# Single edits to a minibinder against nuclear transport factor 2

The target is nuclear transport factor 2 from Gastropoda.

Target sequence: MNPNFDTIGKQFVEQYYSVFDQKEIRGQVAIMYHPTDALLTFEGQQFQGVDAIAEKMKTIPLDNMMRQITTIDCQPTMDGGVLVNVIGQLKNSAENDKPLGFSQTFVLKPANNSFFIFHDIFRLVIHNM

Starting binder, the first reference: SLDEEMQRVLKKIEGNPNQEFYLPQLRKLVRKAKTEKEKKLALKELRIFLKFAKKQAKAAEEQAAAQ

Co-folded model of the target and the binder:
């Protein structure tokens, strides 16, 4: 297992959202995914591979959304990868809407000295206590 | 020029093996950028990838030194 899993996972999340949160380049976040086999589950719908994932990214309405990360949890995987779980909030700064909680889970696999996304699960958290 | 700057940043990314997986798509992005707007957007993305290539390389050096 990779002993640097925590640093790798946290820096990966920083890089991912640095691209994703900029509308004009959001679709290019797809290059971080395995080109044919990566699976994005977005609110229960499946998108496989770079092309389908890039098209989905273009439809996400985050033009004025602000992200606040609450926590990033990482675990090493047996194949030298990193499991990453992100919990946070999204708020539309232009409309003063209430923040929406979100959860996003990545599984990163190693490719030599790089890492790529093989699994990605995104959910808005709308269940109140 | 924007072309020269894109190539310069891309070469720096190529010097960091932690970004190797992304290089084919980054090279394609640079090759397909034709307008000034497209080149500016490509450069913006390249600079993000270079920033994190450097952060990851520094973290790996610190981890190796601690062991």
């Amino acid at each position: 297992m990779n002993p640097n899993f925590d640093t790798i996972g946290k820096q990966f999340v920083e890089q991912y959202y640095s691209v994703f949160d900029q509308k004009e380049i959001r679709g290019q976040v797809a290059i971080m995914y395995h080109p044919t086999d990566a699976l994005l589950t977005f609110e229960g719908q499946q998108f496989q591979g770079v092309d389908a994932i890039a098209e989905k990214m273009k439809t996400i309405p985050l033009d004025n959304m602000m992200r606040q990360i609450t926590t990033i949890d990482c675990q090493p995987t047996m194949d030298g990868g990193v499991l990453v779980n992100v919990i946070g909030q999204l708020k539309n700064s232009a409309e003063n809407d209430k923040p929406l909680g979100f959860s996003q889970t990545f599984v990163l696999k190693p490719a030599n000295n790089s890492f790529f996304i093989f699994h990605d699960i995104f959910r808005l958290v709308i269940h109140n206590m | 020029s924007l072309d020269e700057e894109m190539q310069r940043v891309l070469k720096k990314i190529e010097g960091n093996p932690n970004q190797e997986f992304y290089l084919p798509q980054l090279r394609k992005l640079v090759r397909k950028a034709k307008t000034e707007k497209e080149k500016k957007l490509a450069l913006k993305e390249l600079r993000i990838f270079l920033k994190f290539a450097k952060k990851q390389a520094k973290a790996a050096e610190e981890q190796a030194a601690a062991q």

All structures and binding outcomes here are computed predictions, and none has been measured.

Candidate 1. K55D replaces a lysine in the binder's helix 3 that forms a salt bridge with target E14. Predicted binding against the reference: far worse. The aspartate variant cannot be placed reliably on the target. The edit probably both removes an attraction and sets two negative charges side by side.

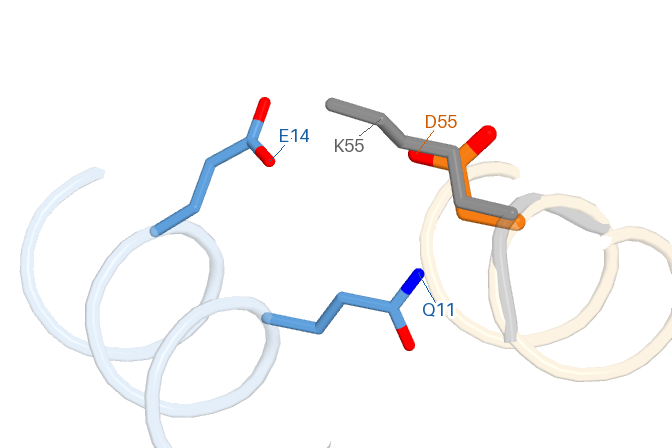
K55D near target Q11 and E14, with the old side chain in gray, the new one in orange and target residues in blue. In every panel, a dashed line is a polar contact in that particular model; some don't hold up in repeat predictions, and the text doesn't count them.

Candidate 2. Y22L changes a helix 2 tyrosine that lies against target I31 and M32 and hydrogen bonds to the backbone of F115. The substitution sharply reduces predicted affinity. No dependable binding mode emerges, perhaps because leucine, though hydrophobic, has neither the reach nor the hydroxyl of tyrosine.

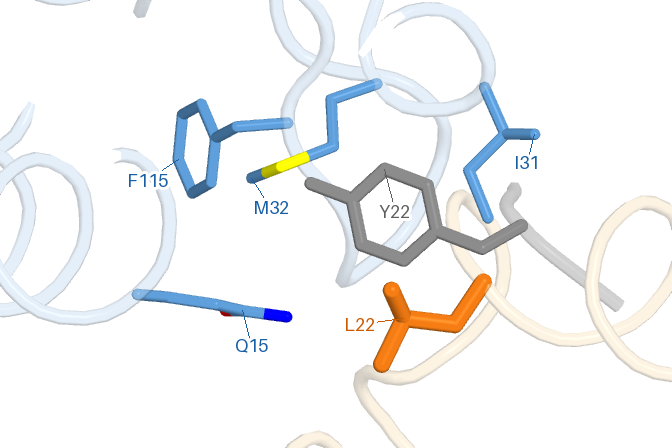
Y22L laid onto the reference pose, with target Q15, I31, M32 and F115.

Candidate 3. F52N replaces a helix 3 ring that rests on target E14 and Q15. Here's what it does to this binder: it lowers predicted affinity. The new contacts are uncertain. Even polar residues have carbon atoms to cover, and a broad ring likely does this better than a small amide.

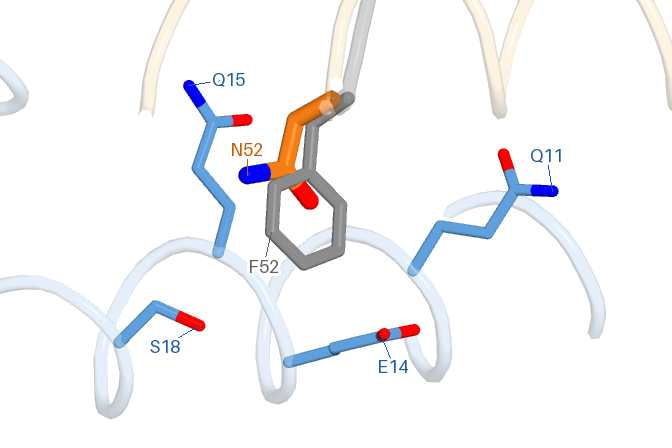
F52N with target Q11, E14, Q15 and S18.

Candidate 4. F21H alters a helix 2 residue whose ring touches target Y33, A111 and F116 and whose backbone bonds to S114. In this variant, modelled recognition of the target is poorer than in the reference. Its placement is unclear, but histidine may be too small and polar for this mostly hydrophobic patch.

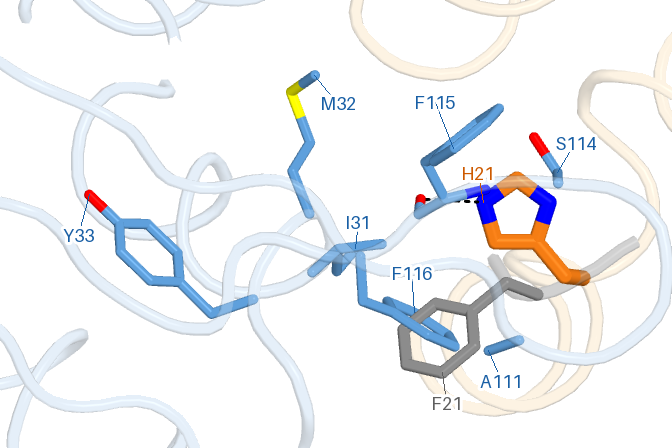
F21H among target residues including Y33, A111, S114 and F116.

Candidate 5. Q19G removes a binder loop side chain that hydrogen bonds to target Q15, at a position whose backbone bonds to S114. The edit is worth a look, because it is predicted to impair binding severely. The complex is too uncertain to interpret. Beyond deleting a contact, glycine may loosen the loop that lines up with S114.

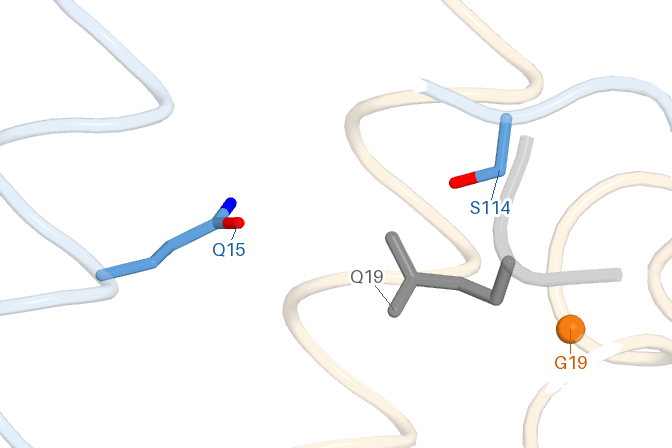
Q19G with target Q15 and S114.

Candidate 6. F49G removes the helix 3 ring that sits against target I31 and M32. Relative to the reference, computed binding is worse. There is no trustworthy pose to inspect, though glycine would leave hydrophobic surface uncovered and tends to destabilize helices.

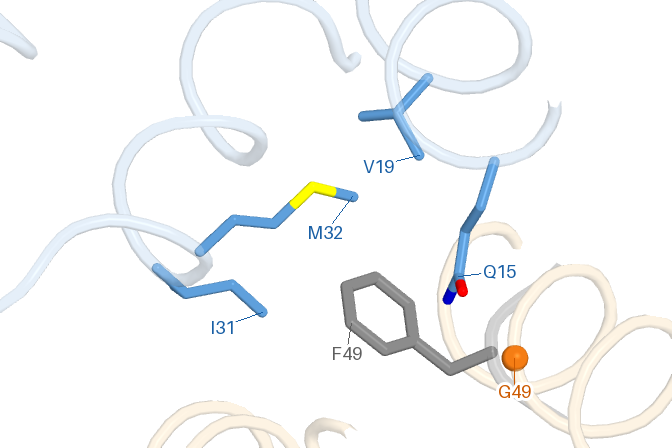
F49G with target Q15, V19, I31 and M32.

Candidate 7. F49M puts methionine in place of the same ring over target I31 and M32. This substitution greatly reduces expected affinity, and the pose is again unresolved. Both edits at this position suggest a need for a rigid, flat ring, but the contacts do not explain why methionine fares worse than glycine.

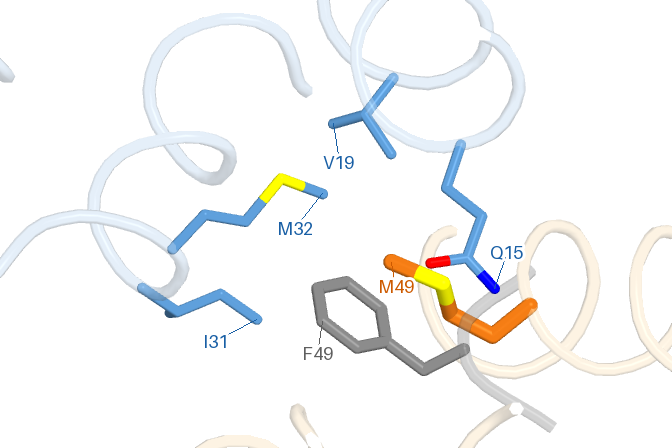
F49M with target Q15, V19, I31 and M32.

Candidate 8. E45V changes a helix 3 glutamate that leans on target Q28. Here's what it does: it raises predicted affinity greatly, and the variant becomes the reference. Valine touches target I25 as well as Q28, and binder K44 also reaches I25. Meanwhile binder Q19 loses its bond to target Q15, and binder L26 its contact with target I31. A compact nonpolar group plausibly suits I25 better than a carboxylate, which is costly to bury.

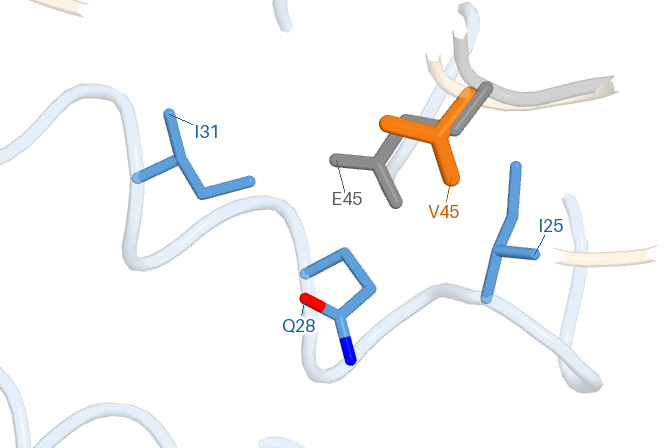
E45V with target I25, Q28 and I31.

Candidate 9. F21V replaces the ring that meets target Y33, A111 and F116. Predicted recognition is much poorer than in the reference. The valine variant has no reliable placement. As with histidine, the likely shortfall is too little hydrophobic surface to span the patch.

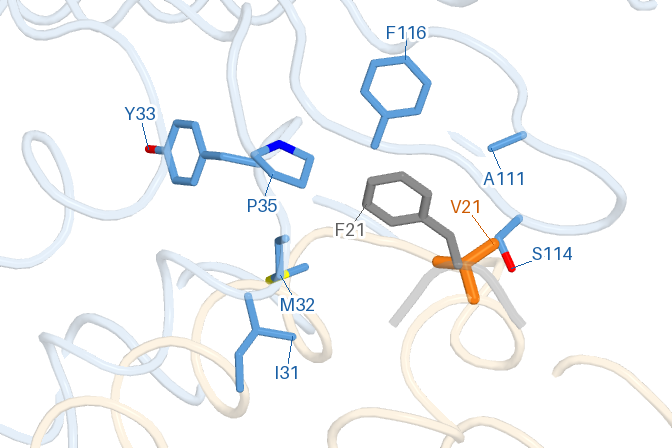
F21V laid onto the reference pose, with target residues including Y33, P35, A111 and F116.

Candidate 10. Q63I edits a glutamine near the end of helix 3 that touches and hydrogen bonds to target N4. It merits a look, because it improves predicted binding, and it joins E45V in the reference. Isoleucine stays against N4 without the hydrogen bond. Binder L26 regains target I31, while binder E20 loses contact with target N112. A subtle resettling may help, but these contacts give no clear explanation.

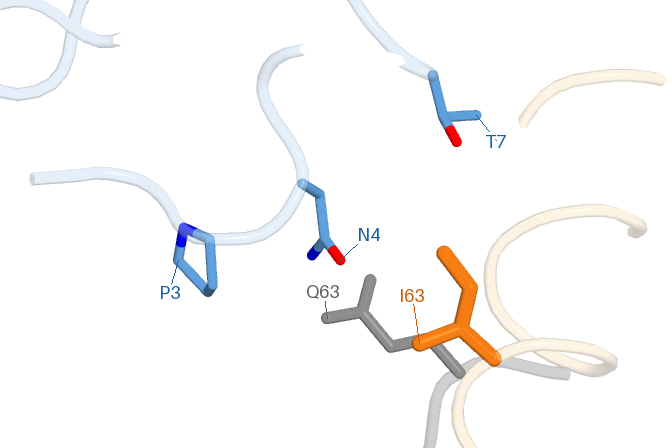
Q63I with target P3, N4 and T7.

Candidate 11. F52S puts serine where the ring covers target E14 and Q15. Predicted binding against the reference: far worse. Serine touches Q15 and hydrogen bonds to it and to target Q11, but the binder shifts. Despite new contacts for binder F21 and Q25, its P17 and N18 lose their backbone bonds to target S114. The added polar contacts apparently cannot replace the support of the ring.

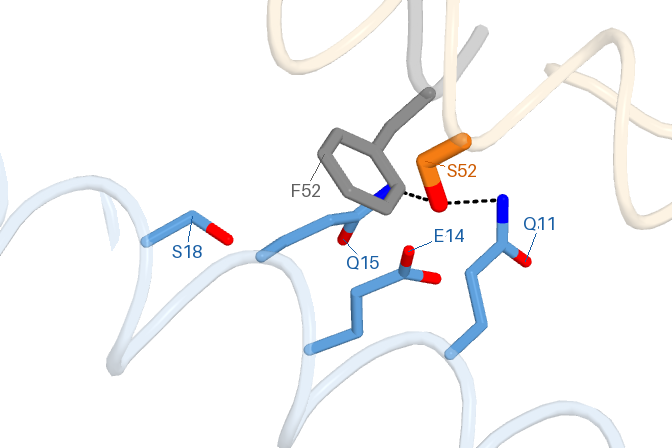
F52S with target Q11, E14, Q15 and S18.

Candidate 12. F52P exchanges that same ring on target E14 and Q15 for proline. The substitution strongly reduces modelled affinity. Proline only grazes E14, the binder moves, and its P17 and N18 again give up their bonds to target S114. Loss of the ring could account for all three edits here, and proline may also distort helix 3.

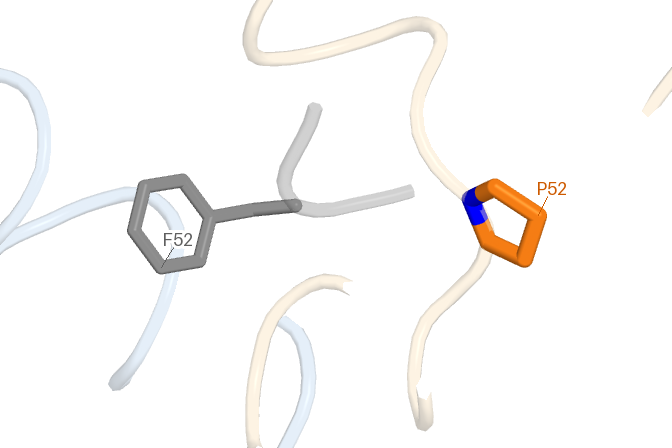
F52P with the reference binder laid onto the new pose and no target residue near enough to draw.

Candidate 13. K55Y replaces the lysine paired with target E14. Here's its effect on this binder: predicted affinity falls steeply. Tyrosine merely brushes target Q11, and the salt bridge is gone. Since an acidic and a neutral replacement both fare badly, the positive charge is probably what counts.

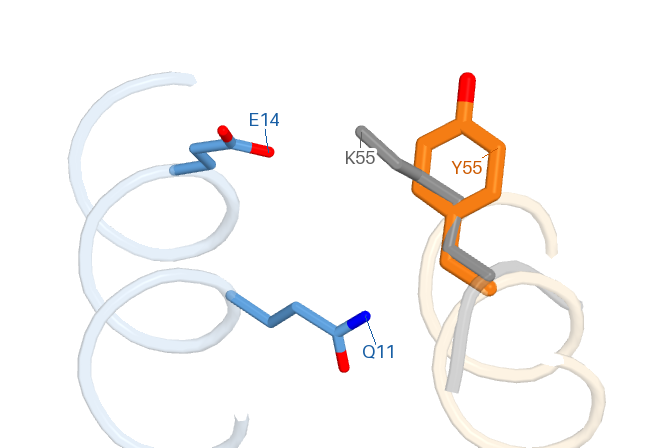
K55Y with target Q11 and E14.

Candidate 14. E20N changes a glutamate at the start of helix 2 whose backbone bonds to target S114. In this variant, predicted recognition improves over the reference, so the edit is carried forward. Asparagine keeps that bond, rests against target N112 and hydrogen bonds to its backbone. The shorter amide, which can donate as well as accept hydrogen bonds, seems a better match for this target loop.

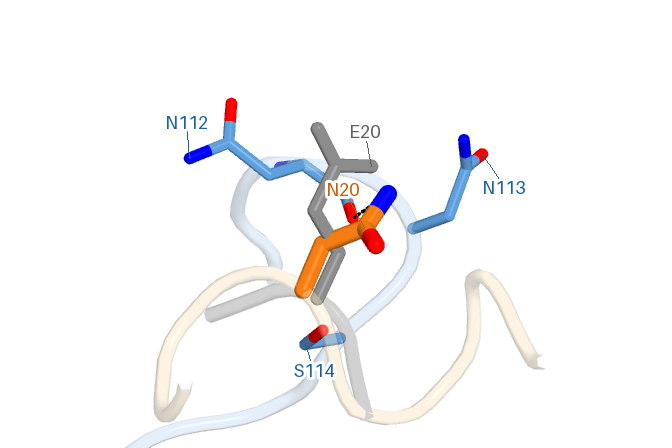
E20N with target N112, N113 and S114.

Candidate 15. Y22A trims the tyrosine that now touches target I31, M32 and F115 and bonds to the F115 backbone. It deserves a look, because it badly impairs computed binding. Alanine contacts target M32 and F116 and makes a backbone-to-backbone bond with F115. Other contacts form, but binder P17 and N18 lose their bonds to target S114, and binder N20 its bond to target N112. The missing bulk likely lets this segment settle differently.

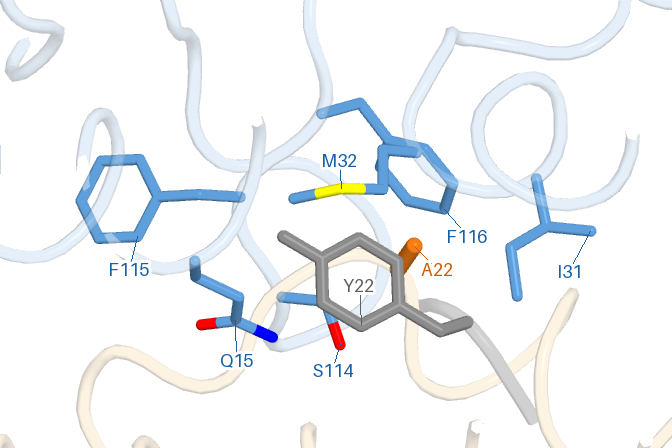
Y22A with target residues including I31, M32, F115 and F116.

Candidate 16. Y22F removes only the hydroxyl from the tyrosine beside target I31, M32 and F115. The substitution reduces predicted affinity by a large margin. In a shifted pose, the ring meets target F12, M32 and F115 without the hydrogen bond, and the same bonds from binder P17, N18 and N20 disappear. Leucine, alanine and phenylalanine all lack the hydroxyl, which suggests that it holds the binder in register.

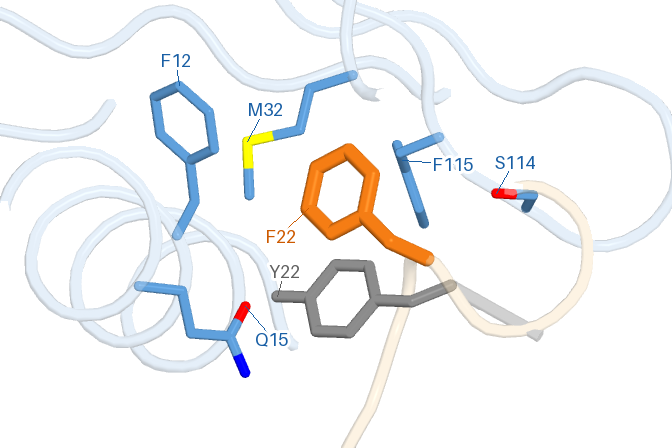
Y22F with the reference binder laid onto the new pose, showing target F12, Q15, M32, S114 and F115.

Candidate 17. Q56T replaces a helix 3 glutamine that hydrogen bonds to target Q15. Here's what it does: it lowers expected affinity sharply. The resulting arrangement is uncertain, but threonine is probably too short to reach Q15, and its branched side chain is less suited to a helix.

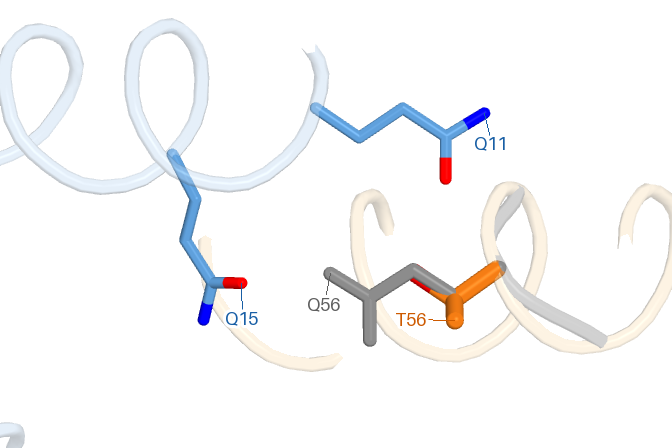
Q56T laid onto the reference pose, with target Q11 and Q15.

The best design combines E45V, Q63I and E20N. Its interface is modelled with confidence, and its predicted binding is far better than that of the starting binder.

Final sequence: SLDEEMQRVLKKIEGNPNQNFYLPQLRKLVRKAKTEKEKKLALKVLRIFLKFAKKQAKAAEEIAAAQ

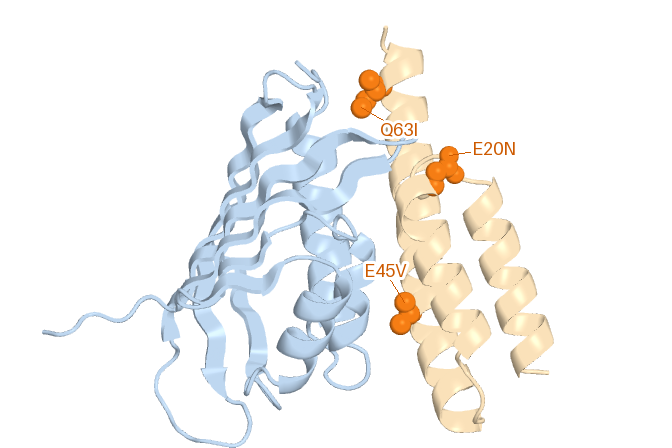
The final complex, with the target in pale blue, the binder in pale orange and side chains that differ from the start as orange spheres.

For this target, the predictions favor a binder with an aromatic center: F21 against target H34, P35, A111 and F116, Y22 and F49 over target I31 and M32, and F52 across target E14 and Q15. Binder Y22 appears to need its hydroxyl for the bond to the target's F115 backbone. Around this center, they favor a positive K55 facing target E14, glutamines at binder positions 19 and 56 reaching target Q15, and a binder backbone around positions 17 to 21 that bonds to target S114.

At the edges, the preferred binder residues are a compact nonpolar valine at 45 beside target I25, an asparagine at 20 beside target N112, and an isoleucine at 63 beside target N4. The predictions argue against shrinking the aromatic residues, removing the charge at 55, shortening the glutamine at 56, and placing glycine or proline at the contact positions where they are tried. A new hydrogen bond is not expected to pay off if the binder must shift and give up existing bonds to make it.